# Mutating a nanobody against a Listeria SUKH superfamily protein

The starting design was a 126-residue nanobody (VHH), modelled in complex with its target, a SUKH superfamily protein from Listeria.

Target sequence: MNIWREDNEKAARLEQQHIELVEKTFGVSLPTSYIQALQNQNGGYLKTNAVRVEFEVEDGEKHILLDSLYGIGAEDGIIETEYYREEWEITKDNIVIIGGDGHSFVAFDYEGTTTSPKIVYIDTDCDESHTICDSFEALLDLMYELE

Starting nanobody sequence: QVQLVESGGGLVQAGDSLRLSCAASGRSIKFYAMGWFRQALGKEREFVAVIDGLGGRTYYTDSVKGRFTISRDNAKNTVYLQMNSLKPEDTAVYYCARKKKANRKGVYELEKYAYWGQGTQVTVSS

Structure prediction before any mutation:
């Protein structure tokens, strides 16, 4: 299943050397399903714009907004996780940020592991986080288009 | 680094309108709250208006609510302040600044802002 909008701009090709750079930089293994999804489009806009969650967010809603994912590159994309942590004052560590609009982020959570990360939502207004689900595959199942 | 240049100030009469512009160069201001602040002669610099990085939320000091409108055009890397029904007490140097951090913590607080422009004088005669 292609999760990407058809009108995305062409992104730089996903390259193994950039995957290896990210994994070395953060000391982790990226999920195979995530790498497979980026083979079709190395970051860009998704067909969907929301993710179902079990926790409440602003106004009591049980969804978060997510309409894009970052790519994997040597100088841009998920490699910039520490830049985002610094600029938004995110104190949670052991993460790799994969998307977000700046009011919130979605990240791989490697707390206590270097593989098979959970997926976490980060609220930058209060510097809090909530687990969305246990894998990238599960995240894909929670994605939908909010009307 | 980002550099901010204000323009659009001038001498006007009470009841007139002015539109201030803040052009950013160097880096994009997308994601960062942008603010207009003012300093009247002999007074401390004060918060006037702020717009968040996505443009969805705006904040105004009470004395300008309903008269001033802040807006942004991220494609032009520019922030605007439309000032209507100007009063002599609006006379000040108006400064544009970008929030230091991208979050919305402390949007009213001057110490959370940086990259201050040179300012543009607004003088409102009675």
């Amino acid at each position: 299943m292609n999760i990407w909008r058809e009108d995305n701009e062409k992104a730089a090709r996903l390259e193994q050397q950039h995957i290896e750079l990210v994994e070395k930089t953060f000391g982790v293994s990226l999920p195979t399903s995530y790498i497979q999804a980026l083979q079709n489009q190395n970051g860009g806009y998704l067909k969907t714009n929301a993710v179902r969650v079990e926790f409440e967010v602003e106004d009591g809603e049980k969804h978060i907004l997510l309409d894009s994912l970052y790519g994997i590159g040597a100088e841009d994309g998920i490699i910039e996780t520490e830049y985002y942590r610094e600029e938004w004052e995110i104190t949670k560590d052991n993460i790799v940020i994969i998307g977000g609009d700046g009011h919130s982020f979605v990240a791989f959570d490697y707390e206590g592991t270097t593989t098979s990360p959970k997926i976490v939502y980060i609220d930058t207004d209060c510097d809090e986080s909530h687990t969305i689900c246990d894998s990238f595959e599960a995240l894909l199942d929670l994605m939908y288009e909010l009307e | 680094q980002v550099q901010l240049v204000e323009s659009g100030g001038g001498l006007v009469q009470a009841g007139d309108s002015l539109r201030l512009s803040c052009a950013a160069s160097g880096r994009s201001i997308k994601f960062y709250a942008m603010g207009w602040f003012r300093q009247a002669l002999g007074k401390e610099r004060e918060f006037v208006a702020v717009i968040d990085g996505l443009g969805g939320r705006t904040y105004y000091t009470d004395s300008v609510k309903g008269r001033f409108t802040i807006s942004r055009d991220n494609a032009k890397n520019t922030v605007y302040l439309q000032m209507n029904s100007l009063k002599p007490e609006d006379t000040a140097v108006y400064y544009c600044a970008r929030k230091k951090k991208a979050n919305r913590k402390g949007v009213y607080e001057l110490e959370k802002y940086a990259y201050w422009g040179q300012g543009t004088q607004v003088t409102v005669s009675s």

All structures and outcomes here came from computational prediction of the interface, and none was measured. Residues are numbered sequentially along each chain, not by an antibody convention.

The nanobody's CDR3 loop lay along the end of an acidic target helix. Lys101, Ala102 and Asn103 formed hydrogen bonds with the target backbone at Glu86, Glu87 and Trp88, respectively, while Arg104 rested against target His103 and made a salt bridge with target Asp125. In CDR1, Phe31 touched target Trp88, and Tyr32 hydrogen-bonded to target Tyr83 and Glu87. In CDR2, Leu54 leaned on target His103, and Arg57 paired with target Glu58.

## Methionine in place of Leu54 and histidine in place of Arg104

The first variant, with methionine in place of Leu54 and histidine in place of Arg104, was predicted to bind more weakly than the starting design, which remained the current lead. Both original residues had touched target His103, and the variant had no reliable placement on the target. Histidine is shorter than arginine and mostly uncharged, so it may have given up the salt bridge to target Asp125, but the effects of the two mutations could not be separated.

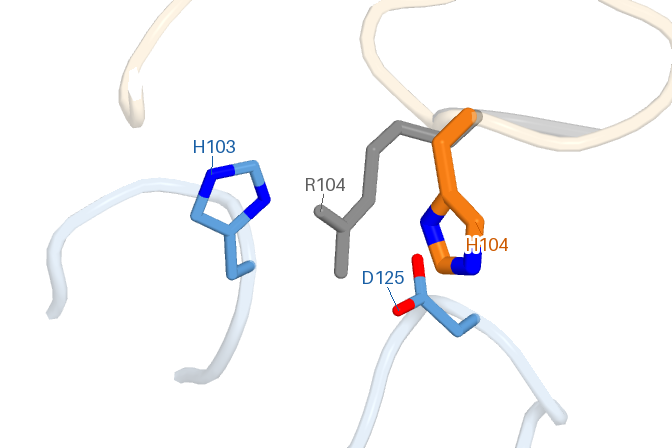
Histidine (orange) in place of Arg104 (gray) is shown near target His103 and Asp125 (blue), with the variant laid onto the earlier pose. Each close-up shows one of several predicted models, with close polar atoms joined by dashes; the text follows the consensus of the predictions, so the two can differ.

## Isoleucine in place of Phe31

Isoleucine in place of Phe31 gave a nanobody predicted to bind more tightly, and it became the current lead. Phenylalanine had touched only target Trp88, whereas isoleucine also reached target Tyr83 and Glu87. The smaller, branched side chain may have let CDR1 settle more closely against the helix. Elsewhere, binder Tyr32 gained packing against target Glu87 and binder Leu54 against target Trp88, although the salt bridge from binder Arg57 to target Glu58 disappeared.

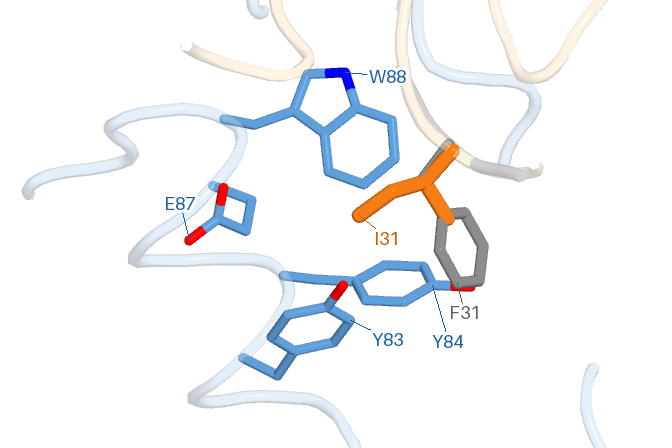
Isoleucine in place of Phe31 is shown with target Tyr83, Tyr84, Glu87 and Trp88, with the old binder laid onto the new pose.

## Serine in place of Arg57

With serine in place of Arg57 in CDR2, predicted binding was much weaker. In the current lead, the arginine lay against target His103, and without it no dependable arrangement of the complex emerged. Serine lacks both the reach and the positive charge that could suit this acidic target, though that packing contact alone hardly explained so large a drop.

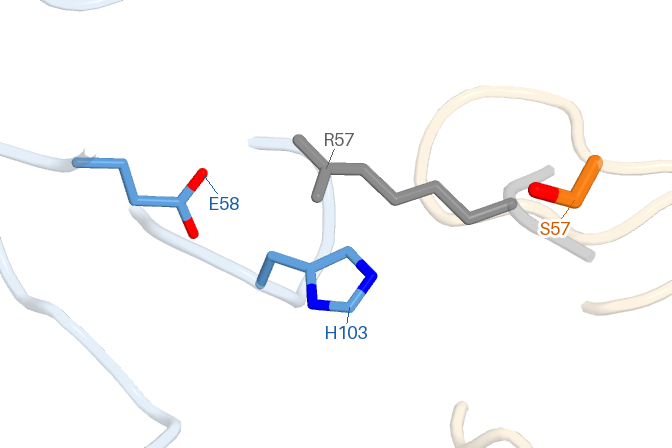
Serine in place of Arg57 is shown with target Glu58 and His103.

## Lysine in place of Gly55

The variant carrying lysine in place of Gly55 was predicted to bind more weakly than the current lead. The glycine backbone had hydrogen-bonded to the backbone of target Asp101, while the variant's position on the target was uncertain. Glycine permits tight turns and close approaches, and losing that freedom in CDR2 may have outweighed any benefit from the added charge.

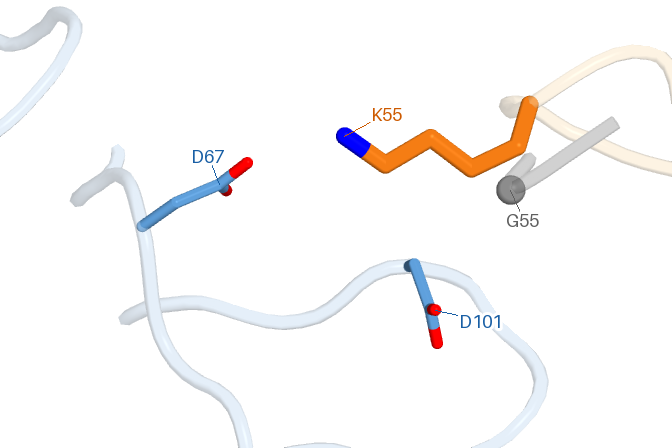
Lysine in place of Gly55 is shown with target Asp67 and Asp101.

## Leucine in place of Ile31 and glutamate in place of Tyr32

Leucine in place of Ile31, together with glutamate in place of Tyr32, weakened predicted binding sharply. The original CDR1 pair had covered target Tyr83, Glu87 and Trp88, but the new pair could not be placed reliably. Glutamate may have been repelled by target Glu87, and leucine's different branching may also have mattered.

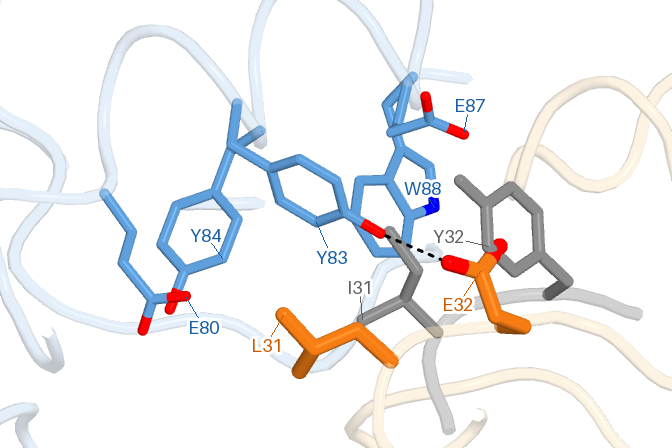
Leucine in place of Ile31 and glutamate in place of Tyr32 are shown with target Glu80, Tyr83, Tyr84, Glu87 and Trp88.

## Aspartate in place of Tyr32

With aspartate in place of Tyr32 as its only mutation, the next variant was predicted to bind much more weakly. Tyrosine had hydrogen-bonded to target Tyr83 and Glu87 and rested against the latter. The variant had no well-defined binding arrangement. A short, negatively charged side chain probably made a poor neighbor for that glutamate, which would also fit the preceding result.

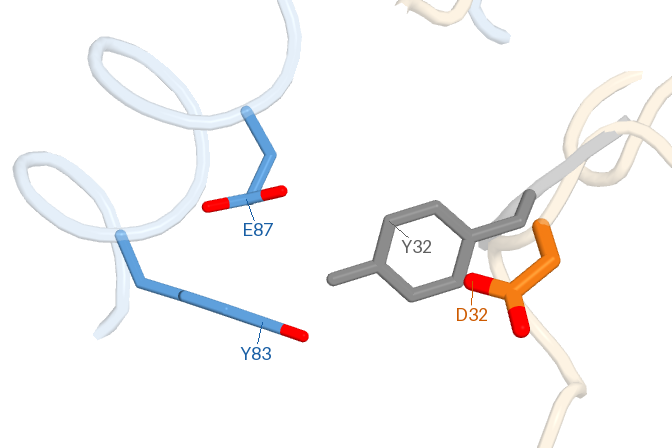
Aspartate in place of Tyr32 is shown with target Tyr83 and Glu87, with the variant laid onto the earlier pose.

## Histidine in place of Tyr32

Histidine in place of Tyr32 left predicted binding about the same, and the current lead kept its tyrosine. Histidine preserved the hydrogen bond and packing with target Glu87, but not the bond to target Tyr83. Binder Lys101 also lost its packing against target Glu87, and binder Asn103 its bond to the target Trp88 backbone. Set beside aspartate, this suggested that a ring able to donate a hydrogen bond suited position 32.

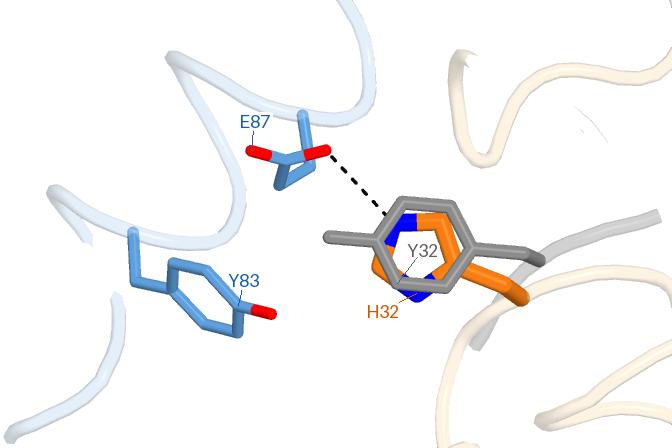
Histidine in place of Tyr32 is shown with target Tyr83 and Glu87.

## Glutamine in place of Asp52

Predicted binding weakened with glutamine in place of Asp52. This CDR2 aspartate had hydrogen-bonded to target His103, whereas glutamine found no lasting partner. The bond from binder Asn103 to the target Trp88 backbone was lost too. Removing a negative charge thus did not automatically help against an acidic target, perhaps because the shorter aspartate fitted the local geometry.

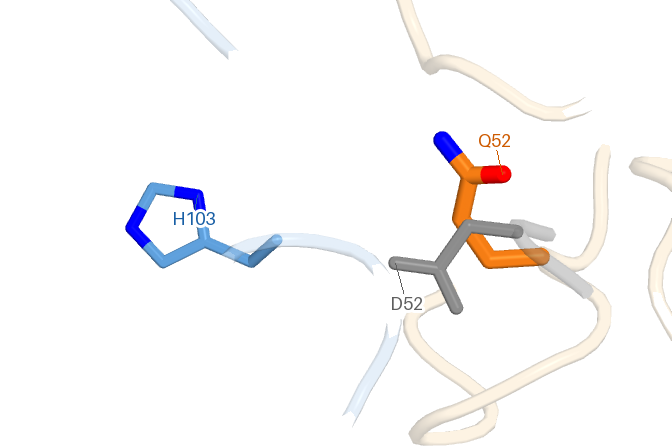
Glutamine in place of Asp52 is shown with target His103.

## Arginine in place of Lys105 and isoleucine in place of Val107

A CDR3 variant with arginine in place of Lys105 and isoleucine in place of Val107 was predicted to bind much more tightly. Both mutations joined Ile31 in the current lead.

Lysine had only grazed target Glu89, Thr124, Asp125 and Asp127. Arginine hydrogen-bonded to the target backbone at Trp88 and Glu89 and lay against target Glu89 and Asp125. Its broad, charged guanidinium group can donate hydrogen bonds in several directions, which plausibly suited these acidic loops. Neither residue at position 107 made a persistent target contact, but an indirect contribution could not be excluded. The gain came even though binder Ile31 and Tyr32 lost their contacts with target Tyr83, and Tyr32 its packing against target Glu87.

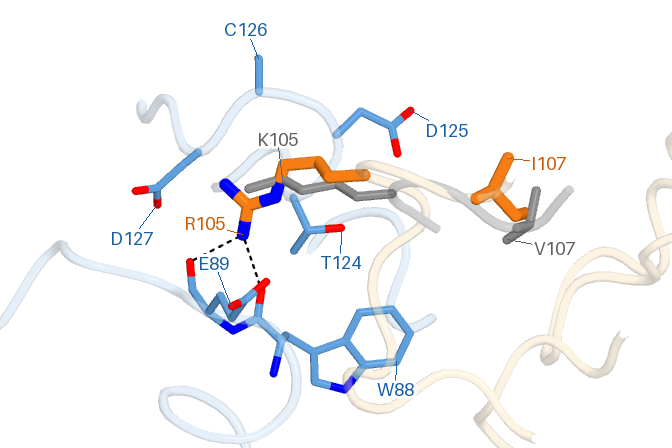
Arginine in place of Lys105 and isoleucine in place of Val107 are shown with target Trp88, Glu89 and Thr124 through Asp127.

## Glycine in place of Asp52 and phenylalanine in place of Leu54

Combining glycine in place of Asp52 with phenylalanine in place of Leu54 gave weaker predicted binding than the current lead. Aspartate had by now only brushed target His103, and glycine made no stable contact. Leucine had touched target Trp88, Gly102 and His103, of which phenylalanine kept only Trp88. Binder Lys101 also lost its bond to the target Glu86 backbone. New packing from binder Ala102 to target Glu87 and a hydrogen bond from binder Arg104 to target His103 apparently did not compensate.

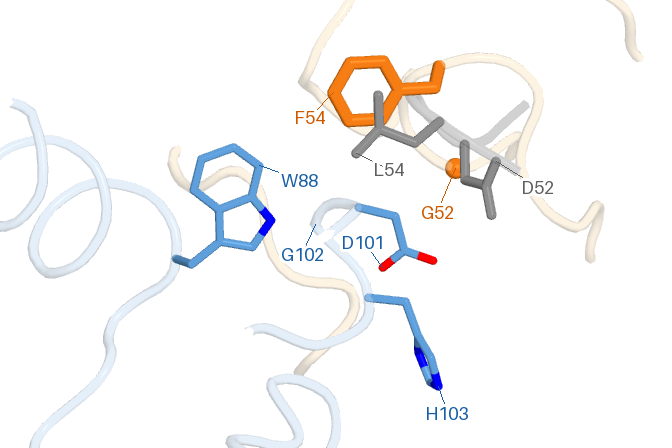
Glycine in place of Asp52 and phenylalanine in place of Leu54 are shown with target Trp88, Asp101, Gly102 and His103.

## Phenylalanine in place of Leu54

On its own, phenylalanine in place of Leu54 made essentially no difference to predicted binding and was not carried forward. The ring retained leucine's contacts with target Trp88, Gly102 and His103 and added target Asp101. The site therefore seemed to have room for it, which pointed to the glycine, alone or in combination, as the cause of the preceding loss.

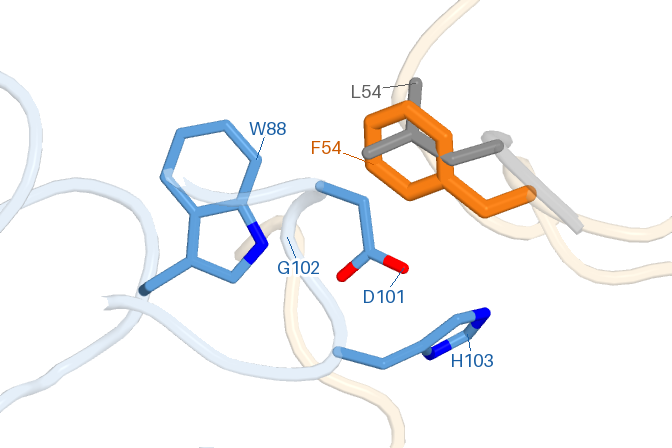
Phenylalanine in place of Leu54 is shown with target Trp88, Asp101, Gly102 and His103.

## Phenylalanine in place of Asn103

The nanobody was predicted to bind much more weakly with phenylalanine in place of Asn103. This CDR3 asparagine had rested against target Trp88 and hydrogen-bonded both to that residue's backbone and to target Glu89. The variant yielded no trustworthy model of the complex. A bulky, nonpolar ring cannot reproduce an amide's hydrogen bonds and may also have crowded the site.

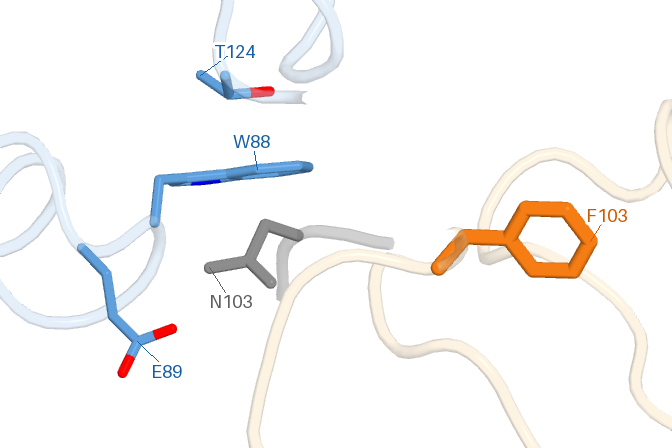
Phenylalanine in place of Asn103 is shown with target Trp88, Glu89 and Thr124, with the variant laid onto the earlier pose.

## Tyrosine in place of Asn103

Tyrosine in place of Asn103 also caused a large fall in predicted binding. How the variant sat on the target was unresolved. Tyrosine has a hydroxyl, but at the far end of a large ring it was probably badly placed to recover asparagine's bonds to target Trp88 and Glu89.

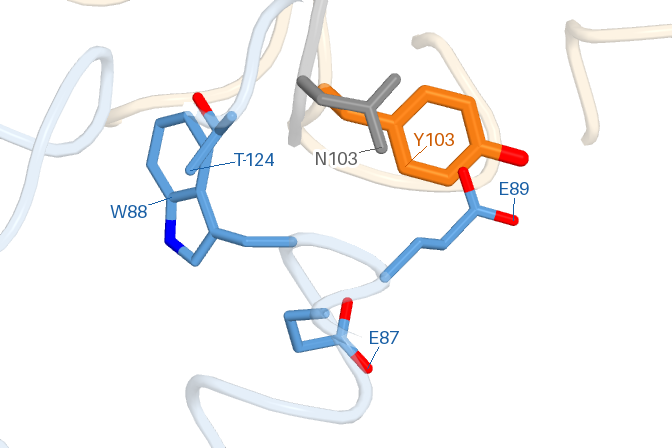
Tyrosine in place of Asn103 is shown with target Glu87, Trp88, Glu89 and Thr124, with the variant laid onto the earlier pose.

## Isoleucine in place of Leu54

The variant with isoleucine in place of Leu54 was predicted to bind more tightly and became the current lead. Isoleucine stayed against target Trp88 and His103, gave up target Gly102, and gained a backbone hydrogen bond with target His103. Since the two side chains are the same size, branching nearer the backbone may have positioned CDR2 for that bond, something phenylalanine's extra bulk had not done.

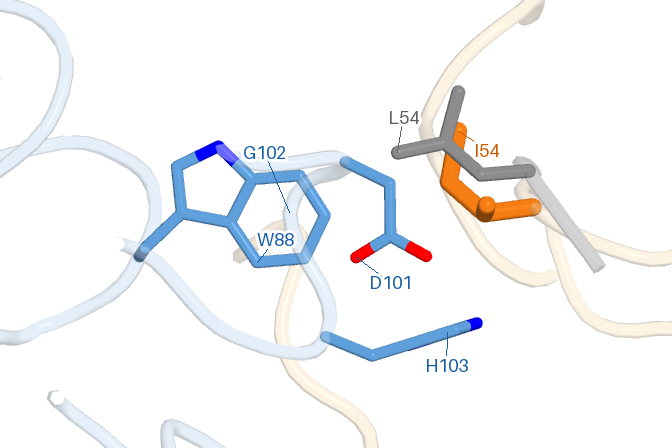
Isoleucine in place of Leu54 is shown with target Trp88, Asp101, Gly102 and His103.

## Phenylalanine in place of Asn103, alongside Ile54

Phenylalanine in place of Asn103, now in the lead carrying Ile54, again made predicted binding much weaker. Asparagine had still held its bonds to target Trp88 and Glu89, and the variant again lacked a reliable placement. The change in CDR2 had evidently not made this part of CDR3 more tolerant of a ring.

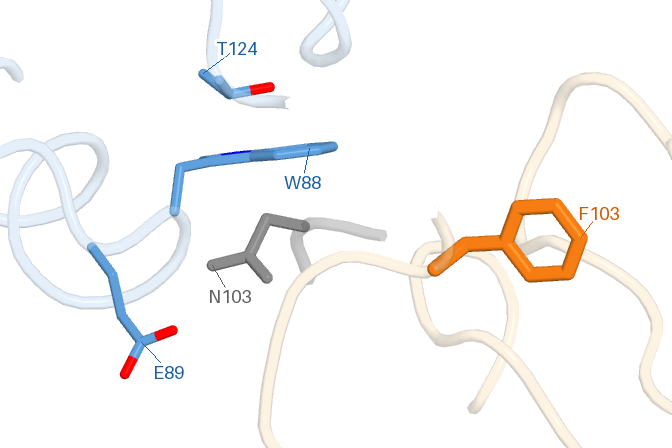
Phenylalanine in place of Asn103 is shown near target Trp88, Glu89 and Thr124, with the variant laid onto the earlier pose.

## Serine in place of Ile54 and asparagine in place of Arg105

With serine in place of Ile54 and asparagine in place of Arg105, the nanobody was predicted to bind much more weakly. In the current lead, Ile54 touched target Trp88 and His103, while Arg105 lay against target Asp125 and bonded to the target backbone at Glu89 and Thr124. The variant's contacts could not be established. Serine offers little hydrophobic surface and asparagine lacks arginine's reach and charge, so either or both could have been responsible.

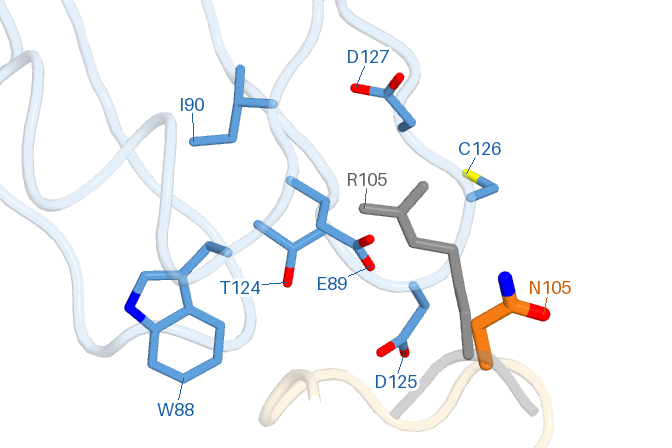
Asparagine in place of Arg105 is shown with target Trp88 through Ile90 and Thr124 through Asp127, with the variant laid onto the earlier pose.

## The final design

The best design carried isoleucine in place of Phe31, Leu54 and Val107, and arginine in place of Lys105. It was predicted to bind much more tightly than the starting design, although the modelled interface was only moderately certain.

Final nanobody sequence: QVQLVESGGGLVQAGDSLRLSCAASGRSIKIYAMGWFRQALGKEREFVAVIDGIGGRTYYTDSVKGRFTISRDNAKNTVYLQMNSLKPEDTAVYYCARKKKANRRGIYELEKYAYWGQGTQVTVSS

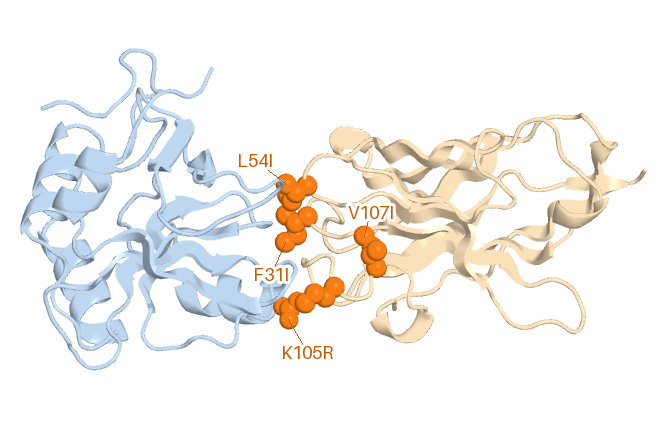
The whole final complex is shown with the target in pale blue, the binder in pale orange and the side chains that differ from the start as orange spheres.

## What this target wants from a binder

The predictions favored an interface carried by binder residues 101 to 105, with hydrogen bonds along the target backbone from Glu86 to Glu89. Lys101 and Ala102 took part but were never varied. Position 103 favored the compact, polar asparagine over aromatic rings. Arginines at 104 and 105 suited the acidic patch around target Glu89 and Asp125, although each was changed only alongside another mutation.

Around this core, the predictions favored a hydrophobic residue at binder position 54 against target Trp88 and His103, with isoleucine the best tried, and a hydrogen-bonding ring at 32 facing target Glu87. Isoleucine was preferred to phenylalanine at 31, though it was not among the main contacts of the final model. The changes to avoid, on these predictions, were an acidic side chain at 32, a bulky ring at 103, and the CDR2 replacements that took away Asp52, Gly55 or Arg57.